The target was a RelE/ParE family toxin from an alphaproteobacterial type II toxin-antitoxin system: MKTVILSKAASKALAKIPANEAEKIDDKIKQLALDDGSLANNVTRLQGTTAFRLRVGDWRVIYDDDGMTLSITAIGARGSVY

The starting binder was an antibody Fv: VH: QITLKESGPTLVKPTQTLTLTCTFSGFSLNDGHTIVSWIRQPPGKALEWLASIDYNDKKSNNPSLKSRLTVTKDTSKNQVVLTMTNMDPVDTATYYCARYGLLQVVLQKDDVWGQGTLVTVSS VL: DIQMTQSPSSLSTSVGDRVTITCRASQGIDNYLAWYQQKPGKAPKLLIYAAVLRGSGVASRFSGSGSGTDFTFTISSLQPEDVATYFCQQRDRSPGTFGQGTKLEIK

Modelled complex:
């Protein structure tokens, strides 16, 4: 499993999200860290960058993946431009 | 290292109000990403979620019991309190408090339950 | 409310056997399903969350699979200390409803 690190911004965003939705986001990030391909349909590489976007219901998680560490850089609602 | 303990009366009469206190250590509700929940289990029956309170002081109640339940916290005492009005013999159950944490850097989820307290409702 | 239907309600098998327990949700719950172990007189212990992820300190013989409405919990090789009641919980929406449980015994 990959190591997960949240930026200050991502951690602050997660703290403001309703607890039931925050739990779902956290669970999906941990599933993503398993690296078993099960979330392939929920992941999009961001055009013009090396970053990825994970879809969790109405939420989006922006992250970098260096093969060993998932660096979560932003978490935001759908409709925020990510 | 994380512990929770339920305390309160073990016998109540029908129509009385039950007040249970969950006292915990090893974490604080002001530490981000923490949820404390109350769950009950009637003897020989399925578990039933009752209520929760989170790190943002957001409260949720089981809709089927909504008017009877109040959950509050006292962060300085590391306590969460459940109040349940108009008790009935069908409310006889073991009552648990449990902590669910959202850990930023831990890949495995820890939830910790108290040992439970049996509350009997009878005349 | 989402109903969770567990099968079987009880199971008696031998040490070393593979154990399979199923849970069906009345509506789709994605992968937001947990499995618990409860021994008599004890609080439940989380074994599996998000359908497939093992909880902290959980032995590798315990596993989960499924998504949507149909979920499976497996013990790859039953050990004597695994005698308990097992149940699922959906965590997709409030109230987080539980299955009725499966009592596991050793022959």

The site was mostly helical. The heavy chain covered target Leu14, Ala15, Ala19 and Ala22, and its Lys109 paired with target Glu23 and Asp27. The light chain lay along the charged stretch around target Lys24, Asp27, Lys28 and Lys30. Numbering is sequential along each chain, not by an antibody scheme. Every structure and binding verdict here came from computation, not experiment.

The first mutant, heavy L107E and Q108W with light N31W and D92E, was predicted to bind far more weakly. Heavy Leu107 had rested against target Met1 and Val4, a greasy spot for a carboxylate, and light Asn31 had hydrogen-bonded to target Lys28 and Gln31. No reliable pose emerged to separate the suspects, and the starting design remained the template.

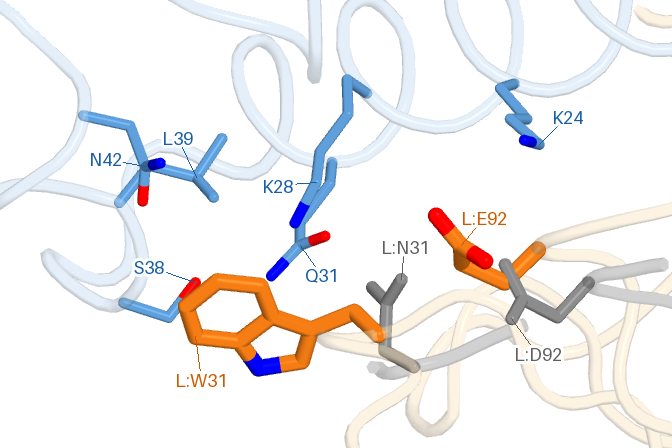
Light N31W and D92E near target Lys24, Lys28 and Gln31, with old side chains gray, new ones orange and target residues blue. Throughout, dashed lines are the polar contacts of just the one model drawn; a bond that most other predictions lack is treated as absent in the text.

Heavy Q104N and V106W with light Y32D and Y49E gave a large predicted loss and could not be placed confidently. Light Tyr32 had lain against target Lys24 and Lys28, and light Tyr49 against target Asp27 and Lys30. The acids probably sacrificed that packing and repelled target Asp27.

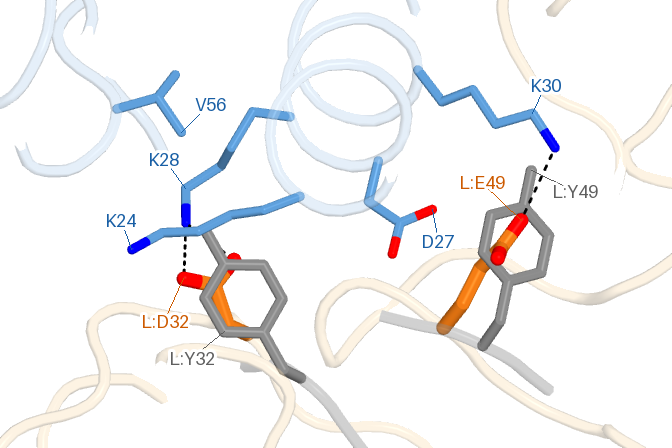
Light Y32D and Y49E beside target Lys24, Asp27, Lys28 and Lys30.

Heavy Y55W and L102V with light R91Y and P95T were predicted to diminish binding. Heavy Trp55 gained a hydrogen bond to the target Ala15 backbone, but heavy Val102 fell short of target Ala22. Light Tyr91 hydrogen-bonded to target Asp27 at the expense of the arginine's salt bridge with target Glu23, plausibly a poor trade here.

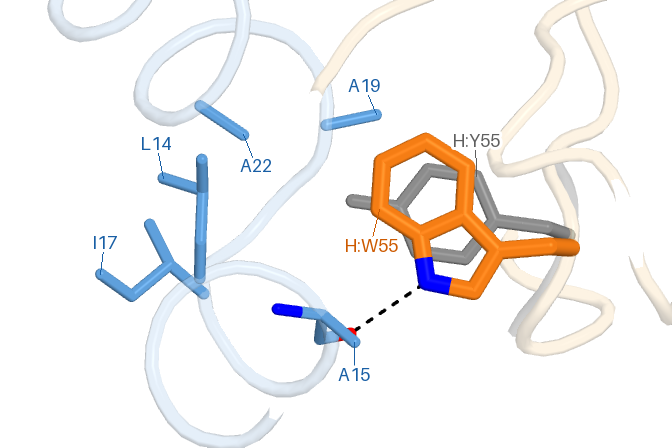
Heavy Y55W with target Leu14, Ala15 and Ala19.

Heavy Q104L and L107I with light D30T and R91K made a mutant predicted to bind much more weakly. Threonine could not keep light Asp30's salt bridge to target Lys28, and lysine may have reached target Glu23 less well than light Arg91, although the new geometry was uncertain.

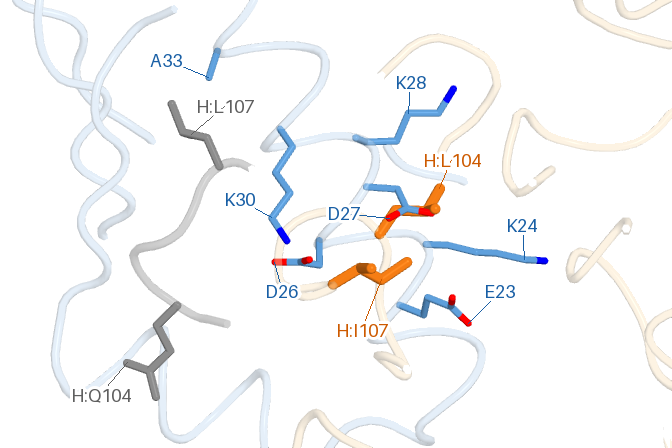
Heavy L107I and Q104L overlaid on the template's pose, near target Asp26, Asp27 and Lys30.

Heavy D54F and L107E with light A50K and L53V brought a large predicted loss, with no dependable pose. Heavy Asp54 had touched target Ala19 and light Ala50 had touched target Asp27, so larger residues may not have fitted. Valine also shortened light Leu53, which had met target Lys30, Gln31 and Leu34.

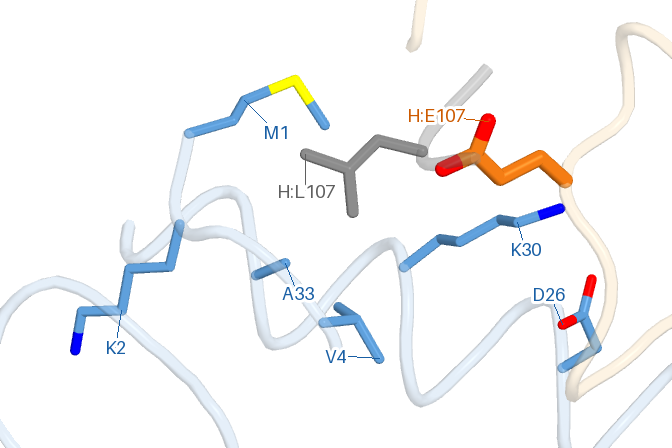
Heavy L107E overlaid on the template's pose, near target Met1, Val4 and Lys30.

Heavy Y55W, Y100R, L102V and Q104G were predicted to boost binding, and this mutant became the template. Heavy Tyr100 and Gln104 had made no lasting contact, whereas Arg100 formed a salt bridge with target Glu23 and the Gly104 backbone hydrogen-bonded to target Asp26. Glycine perhaps let the loop settle closer. The other two replacements had already appeared in a losing mutant, which pointed toward these new contacts without isolating either.

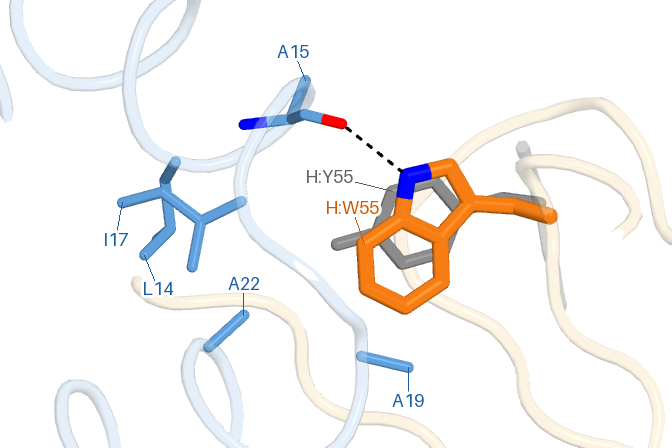
Heavy Y55W beside target Ala15, Ile17 and Ala19.

Heavy H33Y, N56Y, K58L and R100G were predicted to diminish binding sharply. Glycine removed the side chain newly paired with target Glu23, and the tyrosines may have crowded target Ala15, whose backbone had hydrogen-bonded to heavy His33. The model was too uncertain to confirm this.

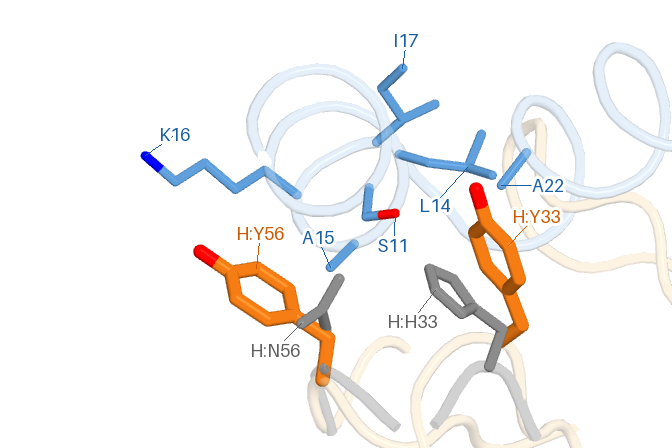
Heavy H33Y and N56Y overlaid on the template's pose, around target Ala15 and Lys16.

Heavy W55Y, R100Y, V102L and G104R produced a large predicted loss. This was the starting design apart from heavy Arg104. Heavy Leu102 regained target Ala22, but heavy Tyr100 and Arg104 let go of target Glu23 and Asp26. Merely putting arginine near an acid did not create a salt bridge.

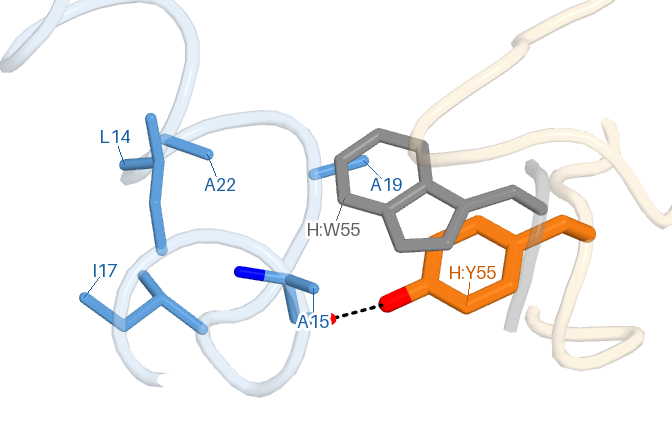
Heavy W55Y with target Ala15, Ala19 and Ala22.

With heavy I35L, R100N and V106D plus light L53G, the Fv was predicted to bind far more weakly and found no convincing pose. Asparagine lacked the charge to pair with target Glu23, while glycine gave up light Leu53's packing against target Lys30 and Leu34.

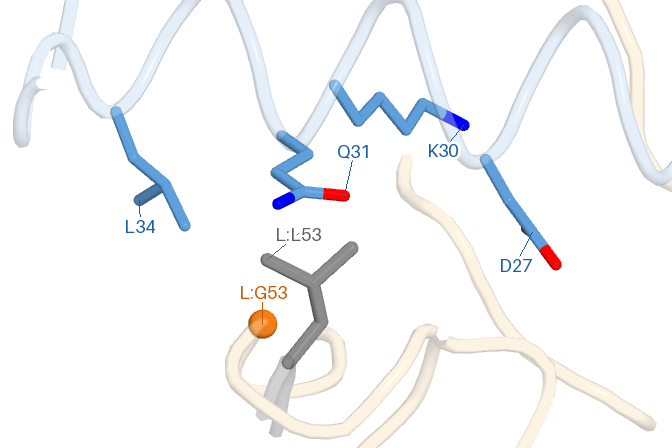
Light L53G near target Lys30, Gln31 and Leu34.

Heavy K58W and R100Y with light Y49W and L53E also gave a large predicted loss. Heavy Trp58 reached target Pro18, and light Trp49 kept the tyrosine's partners. That apparently could not offset losing heavy Arg100's salt bridge and light Leu53's hydrophobic contact with target Leu34.

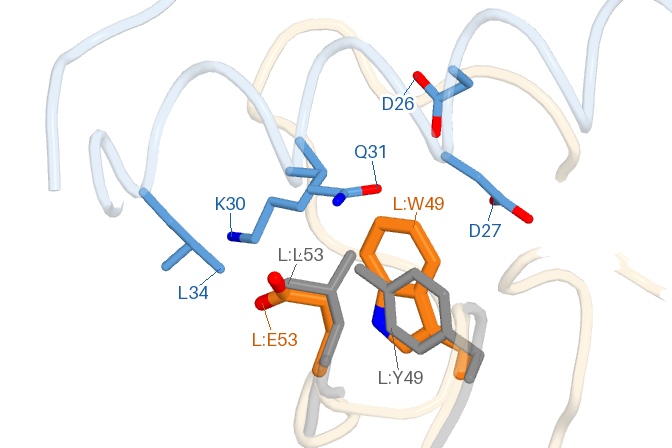
Light L53E and Y49W beside target Asp27, Lys30 and Leu34.

Heavy W55Y and L107V with light Y32D and D92G were predicted to diminish binding. The salt bridge to target Lys24 passed from light position 92 to Asp32, but that acid sat close to target Asp27 and lacked the tyrosine's contact with target Lys28. Heavy Tyr55 also missed the hydrogen bond to target Ala15. A new backbone hydrogen bond from heavy Val107 to target Lys30 was evidently not enough.

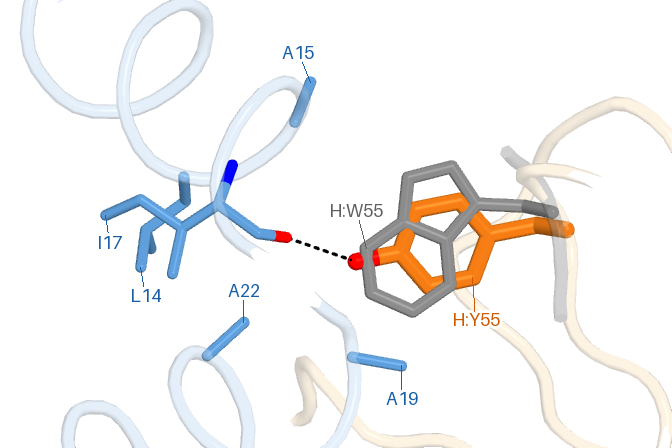
Heavy W55Y near target Leu14, Ala15 and Ala19.

Heavy H33G, L107S and Q108P with light R91Y gave a predicted gain and were carried into the template. Heavy His33's hold on target Ala15 disappeared, but the backbones of heavy Ser107 and Gly104 hydrogen-bonded to target Lys30, and heavy Leu103 met target Leu14. Light Tyr91 leaned on target Glu23 and hydrogen-bonded to target Asp27. Unlike in the earlier R91Y mutant, heavy Arg100 was there to pair with Glu23, which may have made light Arg91 dispensable.

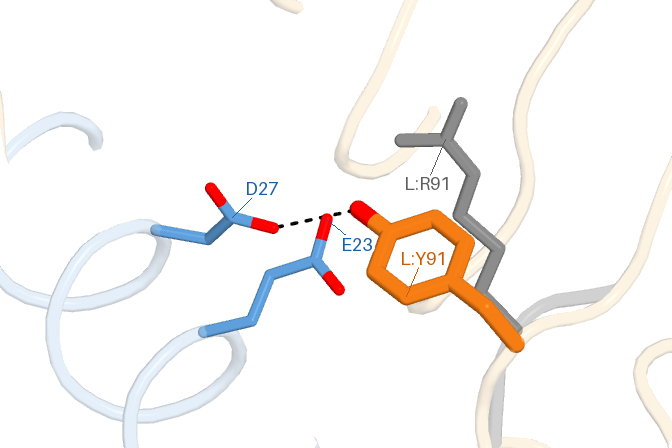
Light R91Y with target Glu23 and Asp27.

The mutant carrying heavy V102Y, G104Y, V105N and V106L was predicted to bind more weakly. Heavy Val105 had nestled among target Val4, Leu6, Asp26, Ile29 and Lys30, whereas polar Asn105 made no lasting contact. Heavy Leu106 covered only part of that patch. Heavy Tyr104 lay against target Leu14 and Ala15 without glycine's backbone bond to target Lys30, suggesting that the loop had shifted.

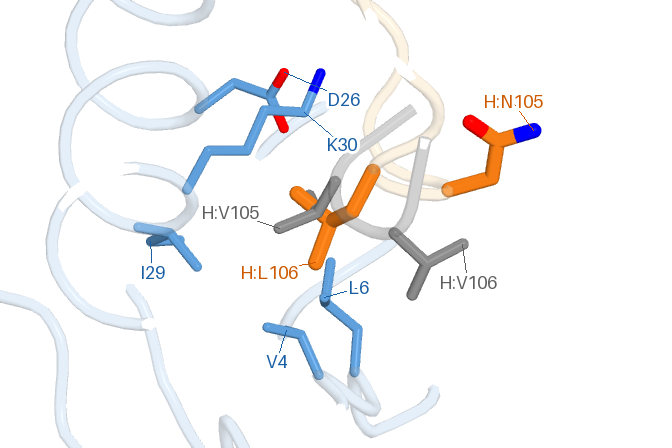
Heavy V106L and V105N near target Val4, Leu6, Ile29 and Lys30.

Heavy G32P, I35V and V106F with light G96W were predicted to boost binding, giving a new template. Light Trp96 packed against target Asn20, which glycine had not engaged, and heavy Leu103 picked up target Ala22. Heavy Val35 and Phe106 only grazed target Ala19 and Val4, where their predecessors had packed, and heavy Pro32 just brushed target Ala15. The tryptophan therefore looked the likeliest contributor, though it was never tested alone.

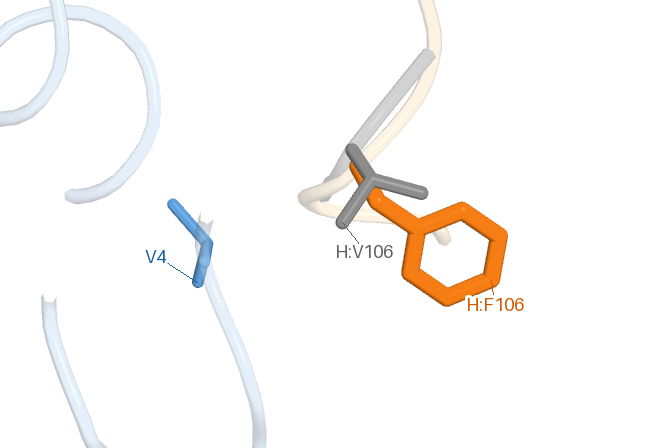
Heavy V106F beside target Val4.

Heavy D54L, V105E and S107E with light L53I led to a large predicted loss and no trustworthy pose. Glutamate at heavy 105 would have put a charge into the hydrophobic patch of target Val4, Leu6 and Ile29, right beside target Asp26, making it the most plausible culprit.

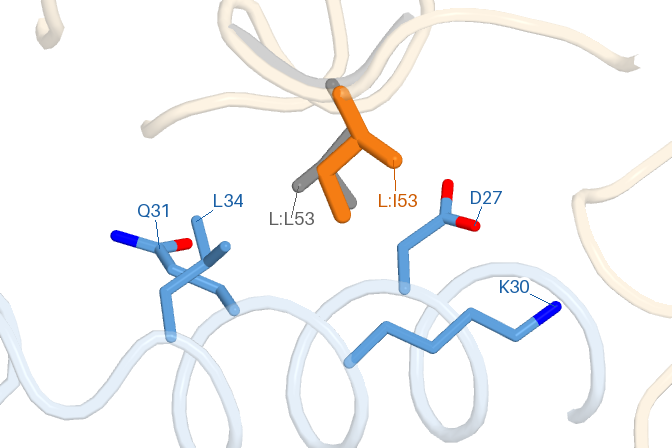
Light L53I with target Asp27, Lys30 and Leu34.

The best design overall was thus the template that introduced light Trp96, predicted to bind far more tightly than the start: VH: QITLKESGPTLVKPTQTLTLTCTFSGFSLNDPGTVVSWIRQPPGKALEWLASIDWNDKKSNNPSLKSRLTVTKDTSKNQVVLTMTNMDPVDTATYYCARRGVLGVFSPKDDVWGQGTLVTVSS VL: DIQMTQSPSSLSTSVGDRVTITCRASQGIDNYLAWYQQKPGKAPKLLIYAAVLRGSGVASRFSGSGSGTDFTFTISSLQPEDVATYFCQQYDRSPWTFGQGTKLEIK

It carried heavy G32P, H33G, I35V, Y55W, Y100R, L102V, Q104G, V106F, L107S and Q108P, plus light R91Y and G96W.

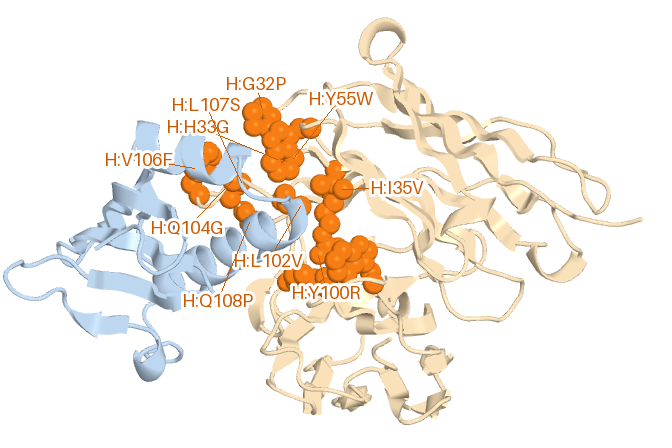
The whole final complex, with the target pale blue, the binder pale orange and side chains that differ from the start as orange spheres.

Since replacements always came in groups, the preferences at single positions remain inferences. The predictions favored matched charges along the helix: heavy Arg100 and Lys109 against the acidic patch of target Glu23 and Asp27, and light Asp30 and Asp92 against target Lys28 and Lys24. They favored aromatics at heavy 55, over target Ala15 and Ala19, and at light 32, 49, 91 and 96. Aliphatic residues suited heavy 103 near target Leu14, heavy 105 by target Val4, Leu6 and Ile29, and light 53 on target Leu34. Small residues at heavy 104 and 107 went with backbone hydrogen bonds to target Asp26 and Lys30. The predictions argued against removing heavy Arg100, making heavy 105 polar, or placing acids at heavy 107 or light 32, 49 and 53, however inviting the nearby target lysines looked.